Student: The target is a bacterial iron-sulfur cluster assembly protein.

Target sequence: MVDRESLNEIEKQVFDRVITVRDPEFGQTIGSRGLIDEVRVEGDTAYVTYHLTVPFCPDVFALYIGGEIRKKALEVPGIEKAVVRVSGHIHAEALNQKLQEGGG

Starting binder: MTLREVLEQMFDNMEEWAAKKGNPLIERRLRELKRDMFREVAGRAGLEFEEHPDEIFDVYRKVEKRFFEILEEAEANN

This is the structural model for those sequences.
């Protein structure tokens, strides 16, 4: 879980945008569920790590959420690229490979 | 991707997870749940996720809820 107070200004902006992504399980935002595990910005690139409520979520849902996080991060002025990673899923390695290819 | 394909992914993942647990009750009840859910959604199996995301999310939530009920039942028998 991210400690917002530890983030610098642009990282706070990224965090505030990505937490608005809706959790398909409950229709609530992923921020209200605490699903964002890391936000970091280096240069013009945002790095965001998230997890899901269950480790067996359909692969397509995991990728959908990652894509939405990427879109929200890219809305922040000064962010030109977004690297999004999922943790805790039974297929995390394969999903992250796909997320990186789609982002790349 | 269609509702059928989403459910196939979901059940594949749940079956993989359940096999690691090795509990025959969980595995049997999961097979029963799979058959029940595919029968229940048969008339909607072709719905596309991009066009009907909320309806497909509703089915996902129902499967998840029923799977957790199976897990609770298995714990009660131990």
């Amino acid at each position: 879980m991210v400690d917002r107070e530890s983030l610098n200004e642009i990282e706070k902006q990224v965090f505030d945008r990505v937490i608005t992504v809706r959790d398909p399980e409950f229709g609530q935002t992923i921020g209200s569920r605490g699903l964002i595990d890391e936000v970091r910005v280096e240069g013009d690139t945002a790095y965001v790590t998230y997890h899901l409520t269950v480790p067996f979520c359909p692969d397509v849902f995991a990728l959908y959420i990652g894509g939405e996080i990427r879109k929200k991060a890219l809305e922040v002025p000064g962010i030109e690229k977004a690297v999004v990673r999922v943790s805790g899923h039974i297929h995390a390695e394969a999903l992250n490979q796909k997320l990186q290819e789609g982002g790349g | 991707m269609t509702l059928r394909e989403v459910l196939e992914q979901m059940f594949d993942n749940m079956e993989e997870w359940a096999a690691k647990k090795g509990n025959p009750l969980i595995e049997r009840r999961l097979r029963e749940l799979k058959r029940d859910m595919f029968r229940e959604v048969a008339g909607r199996a072709g719905l596309e996720f991009e066009e009907h995301p909320d309806e497909i999310f509703d089915v996902y939530r129902k499967v998840e809820k029923r799977f957790f009920e199976i897990l609770e039942e298995a714990e009660a028998n131990n």

Every structure and binding outcome here comes from computation rather than experiment.

True or false: with F57L, the binder is predicted to bind less well than the starting sequence.

Tutor: True, so the swap is dropped. Binder F57, in helix 3, rests against target P24, F61 and Y64, whereas leucine reaches only E25. Binder V6 and F49 also lose target F61, suggesting that this hydrophobic patch loosens.

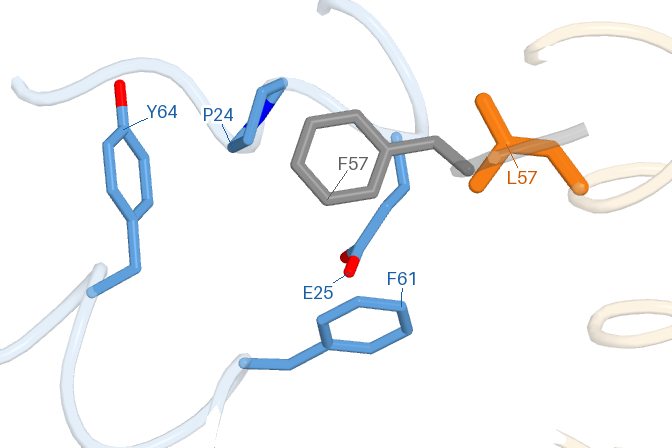
F57L beside target P24, E25, F61 and Y64, with the old side chain gray, the new one orange and target residues blue. Each close-up shows one of several predicted models, with close polar atoms joined by dashes; the text counts only contacts that most of the models share.

Student: Does the Y60F mutant retain less predicted affinity than the parent sequence?

Tutor: No, it holds more and becomes the parent sequence. This helix 3 ring keeps target E25, P58 and F61 and adds C57. Shedding the hydroxyl probably suits a largely nonpolar site.

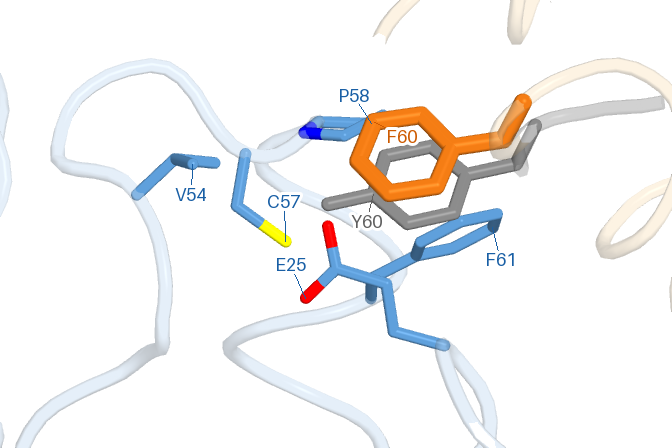
Y60F with target E25, V54, C57, P58 and F61.

Student: Which direction does modelled binding move with P53M?

Tutor: Upward, and we keep it. The binder's proline in helix 3 has no stable contact, while methionine reaches target Y64. Its flexible, nonpolar side chain plausibly extends the interface along that ring.

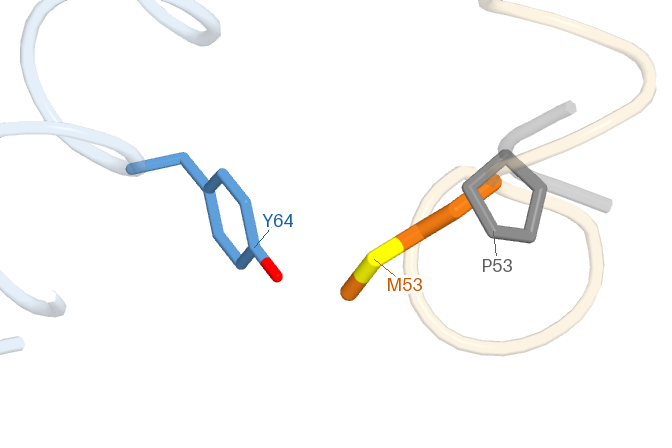
P53M with target Y64.

Student: Judge F49V+R61K: does predicted binding drop?

Tutor: Yes, it drops, so neither stays. Binder F49, in a loop, covers target V60, F61 and Y64, and valine loses all three. Lysine still meets target E25, as arginine does. The missing ring is the likelier cause, though the swaps aren't separated.

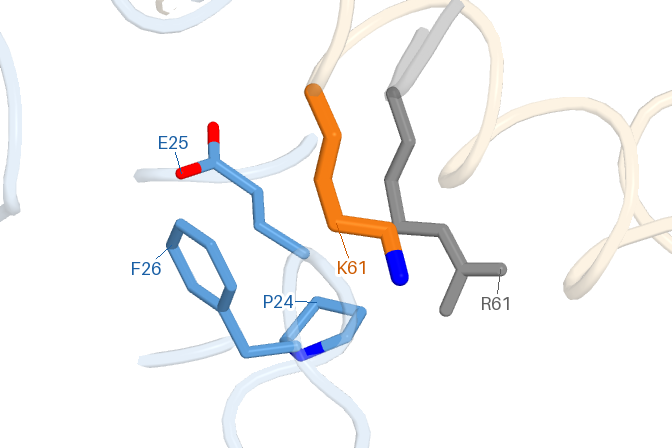
R61K with target P24, E25 and F26.

Student: Classify the predicted effect of F49A+F57W on affinity: enhancing, neutral or detrimental?

Tutor: Strongly detrimental, and both are discarded. Alanine gives up all of binder F49's contacts. Tryptophan touches target P24 and E25 but loses F61 and Y64, and binder M53 also leaves Y64. Stripping that aromatic patch from several sides probably explains the loss.

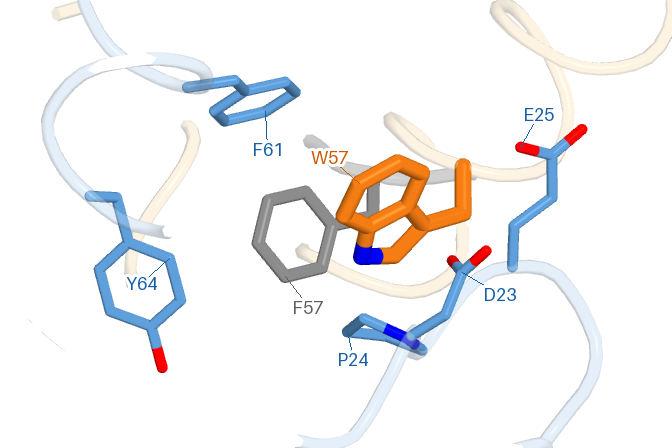
F57W with target D23, P24, E25, F61 and Y64.

Student: True or false: Q9V+E16S+R61E weakens modelled binding relative to the parent sequence.

Tutor: True, severely. No reliable bound arrangement emerges, and the parent sequence stands. There, in helix 1, binder Q9 hydrogen-bonds to the target's V60 backbone and binder E16 to target H91. Valine cannot make such a bond, serine may fall short, and glutamate at 61 could repel target E25. Any of these might contribute.

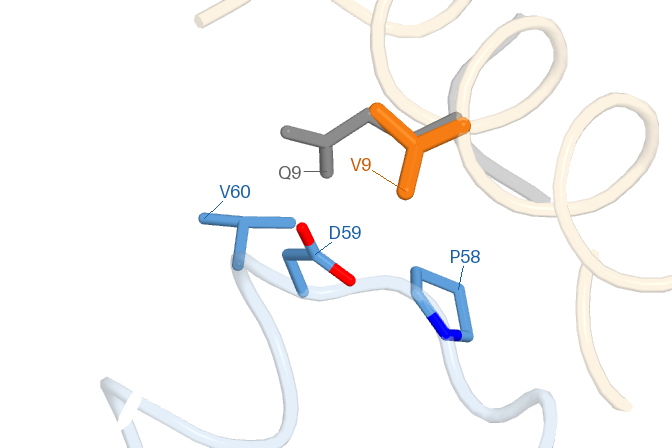
Q9V, laid onto the earlier design's pose, with target P58, D59 and V60.

Student: Does N13L retain less predicted affinity?

Tutor: Yes, far less, with no trustworthy placement on the target, so asparagine stays. Binder N13, in helix 1, hydrogen-bonds to target D59 and the backbone of F56 and C57, while touching F56 and I90. Leucine is similar in size but cannot make those bonds, which suggests they anchor the helix.

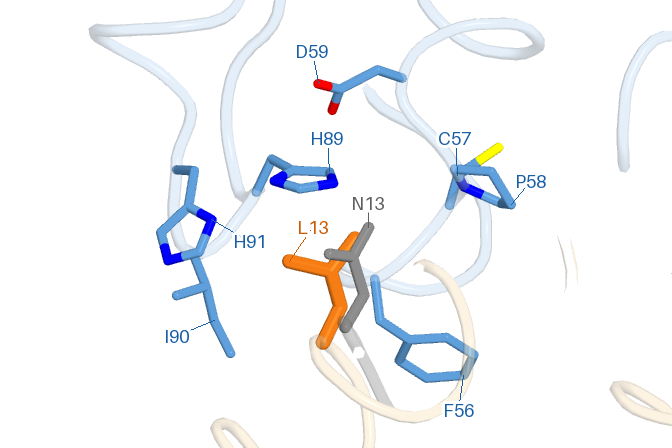
N13L with target F56, C57, P58, D59, H89, I90 and H91.

Student: Which way does computed binding move with M10E+M53F+F68W?

Tutor: Downward, so all are dropped. Phenylalanine at 53 adds target P24 and F61 to Y64, while binder residues 10 and 68 keep target P58 and V54, respectively. Those contacts don't explain the decline. Placing a charge against nonpolar P58 is one possible cost.

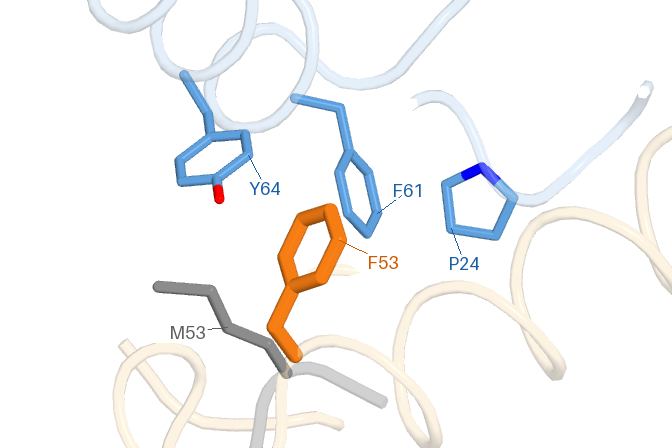
M53F with target P24, F61 and Y64.

Student: Judge W17Y+F57G+E64R: does modelled binding drop?

Tutor: No, it climbs, and all three enter the parent sequence. Binder E64, in helix 3, sits near the like-charged target E25. Arginine turns that into a salt bridge and also lies against target F26, V54 and F56. Tyrosine at 17 adds target P55 to F56.

Glycine at 57 only grazes the target, but binder F49 and M53 now reach target P24, and binder D54 pairs with target R22. So the ring at 57 is dispensable in this setting. The charge reversal is an appealing explanation, but it isn't isolated.

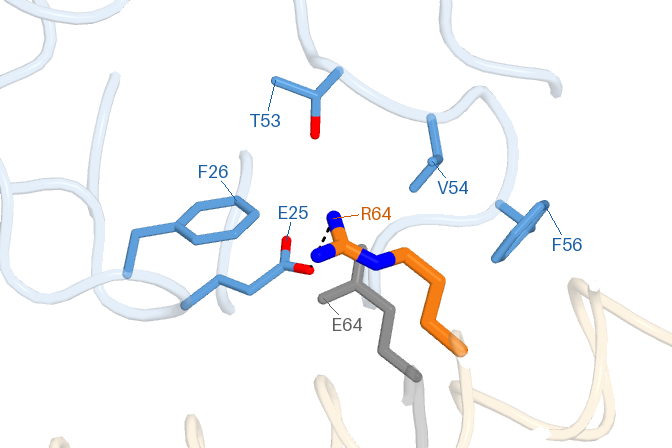
E64R with target E25, F26, T53, V54 and F56.

Student: Classify R61E+R64M+F67H: is its predicted effect enhancing, neutral or detrimental?

Tutor: Detrimental, and we keep none. Methionine holds target V54 and F56 but forfeits the E25 salt bridge. Glutamate at 61 loses arginine's hydrogen bond to that residue's backbone, while histidine at 67 still touches target F56. Removing two positive charges and adding a negative one beside an acid is probably unfavorable.

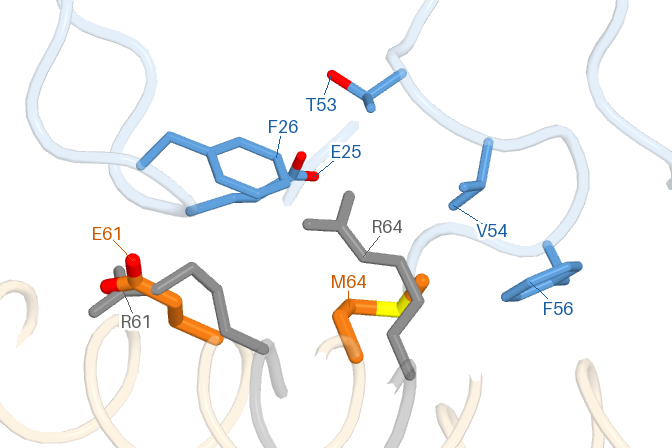
R64M and R61E with target E25, F26, T53, V54 and F56.

Student: True or false: with F60I+V63T, the binder is expected to bind less well.

Tutor: False; it is predicted to bind better, and both carry forward. Isoleucine keeps target E25, P58 and F61 but lets go of V54 and F56, while binder M10 picks up F56. Position 63, also in helix 3, has no lasting contact either way. The contacts don't clearly explain the gain, but position 60 evidently needn't be aromatic.

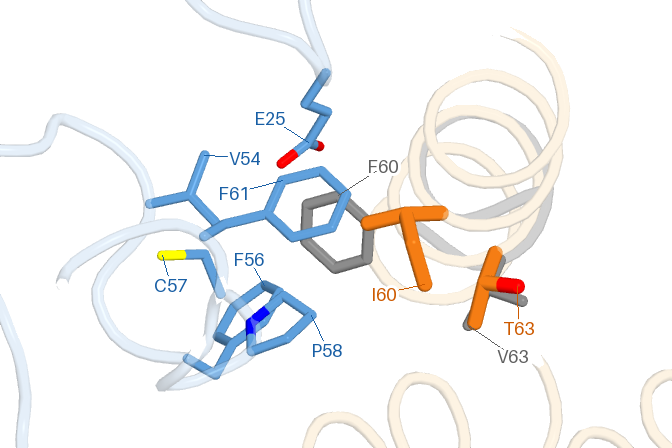
F60I and V63T with target E25, V54, F56, C57, P58 and F61.

Student: Does the N13Q mutant retain less modelled affinity?

Tutor: Yes, much less, so it is set aside. Glutamine keeps target F56, I90 and the D59 hydrogen bond, but loses the bond to the C57 backbone. Binder Q9 also loses its bond to the target's V60 backbone. Together with N13L, this suggests the site needs both an amide and asparagine's shorter reach.

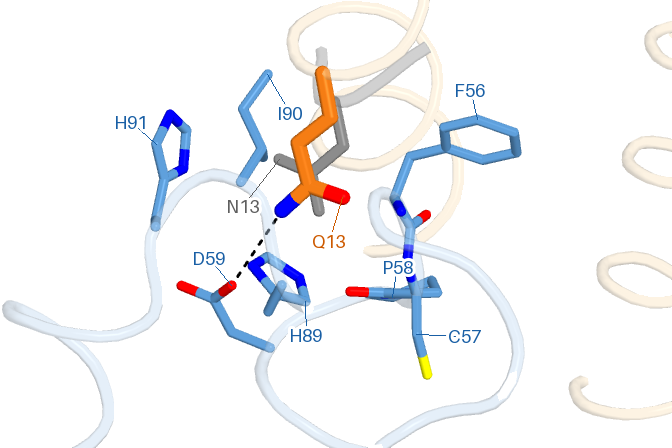
N13Q with target F56, C57, P58, D59, H89, I90 and H91.

Student: Which direction does predicted binding take with Q9H+M53R+D54S?

Tutor: Steeply downward, leaving the parent sequence unchanged. Histidine still touches target P58 but loses glutamine's bonds to the D59 and V60 backbone. Arginine at 53 merely brushes target P24 and Y64, and serine gives up the salt bridge to target R22. With three sites weakened, the blame can't be assigned.

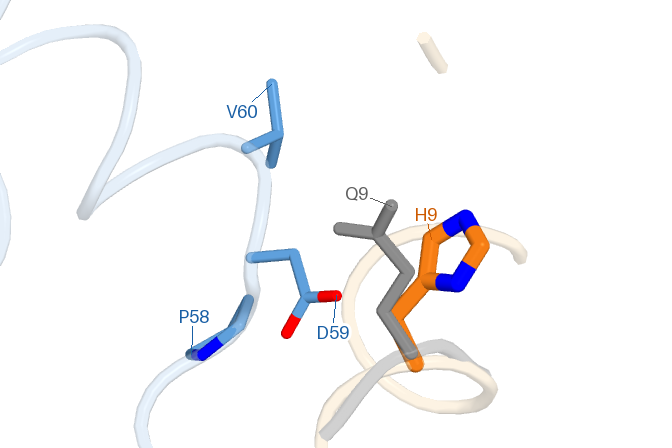
Q9H with target P58, D59 and V60.

Student: Judge K34R: does computed binding drop?

Tutor: No, it holds about steady, and lysine stays. Neither side chain at this helix 2 position makes a stable target contact, and the charge is unchanged, so little effect is reasonable.

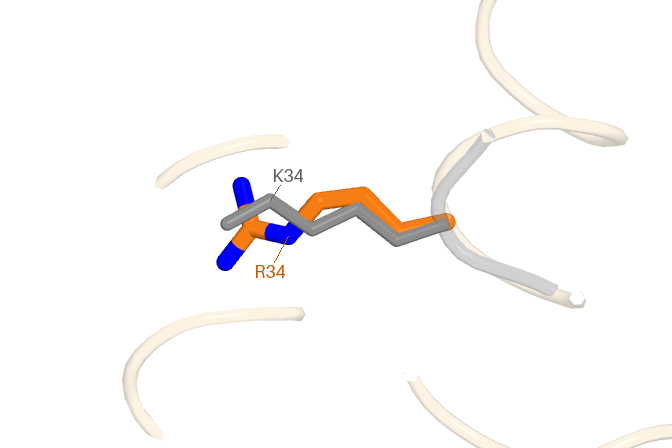
K34R, with no target residue close enough to draw.

Student: Classify the predicted effect of Q9H+R61K.

Tutor: Strongly detrimental, so neither is kept. Histidine hydrogen-bonds to target D59, but glutamine's backbone bonds are gone, and lysine hardly reaches target E25. Every mutant replacing binder Q9 fares badly, which hints that those bonds matter, although other swaps always accompany it.

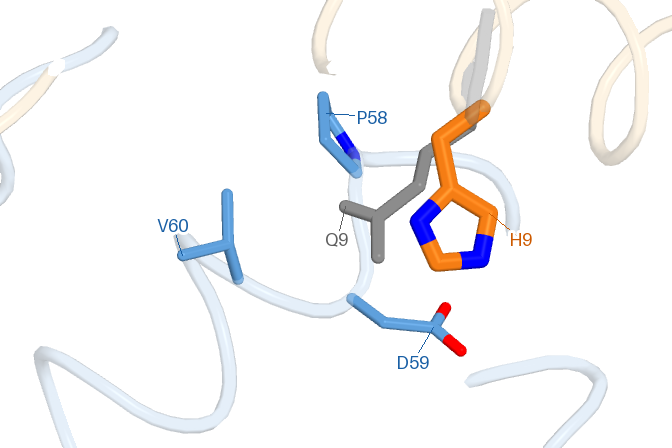
Q9H with target P58, D59 and V60.

Student: True or false: M10N+Y17H lowers modelled binding.

Tutor: False; it is predicted to bind about as well, and the parent sequence stays. In helix 1, asparagine keeps target P58 but loses F56, and histidine keeps F56 but loses P55. New contacts may compensate: binder N13 bonds to the target's F56 backbone, and binder R64 and F68 reach target F56 and V54, respectively.

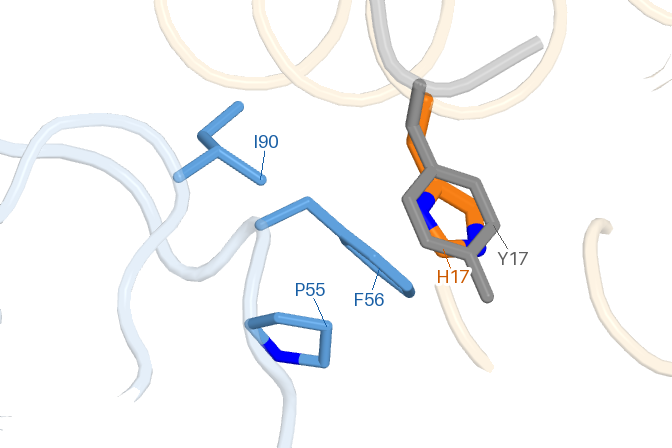
Y17H with target P55, F56 and I90.

Student: Which design comes out best overall?

Tutor: The one carrying W17Y+P53M+F57G+Y60I+V63T+E64R. It is predicted to bind far better than the start, with a confidently modelled interface.

Its sequence: MTLREVLEQMFDNMEEYAAKKGNPLIERRLRELKRDMFREVAGRAGLEFEEHMDEIGDVIRKTRKRFFEILEEAEANN

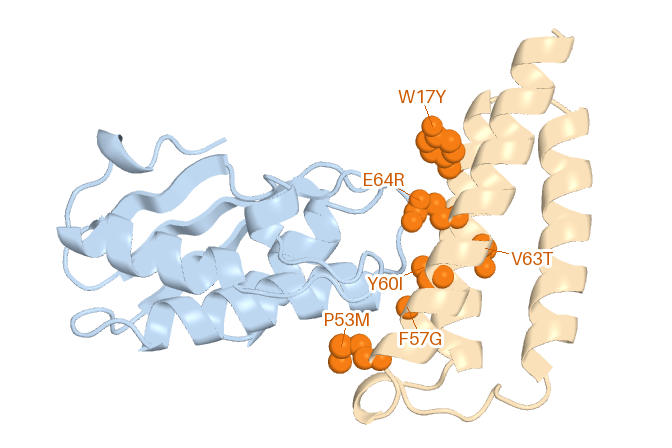
The whole final complex, with the target pale blue, the binder pale orange and side chains that differ from the start as orange spheres.

Student: What does this target want from a binder?

Tutor: The predictions favor precise hydrogen bonds surrounded by hydrophobic contact. The clearest preference is asparagine at binder 13, bonding to target D59 and the C57 backbone. Glutamine at binder 9, bonding to the neighboring target backbone, also appears important.

Around target V60, F61 and Y64, they favor a large nonpolar side chain at binder 49 and methionine at 53. Binder 60 suits a hydrophobic residue without a hydroxyl, against target P58 and F61. Binder M10, M14, Y17, F67 and F68 surround target F56, with some latitude at 10 and 17.

Charges do best when complementary: arginines at binder 61 and 64 facing target E25, and aspartate at binder 54 facing target R22, though none is tested alone. The predictions argue against acids near target E25, shrinking binder F49, and replacing binder N13, even with a close chemical relative.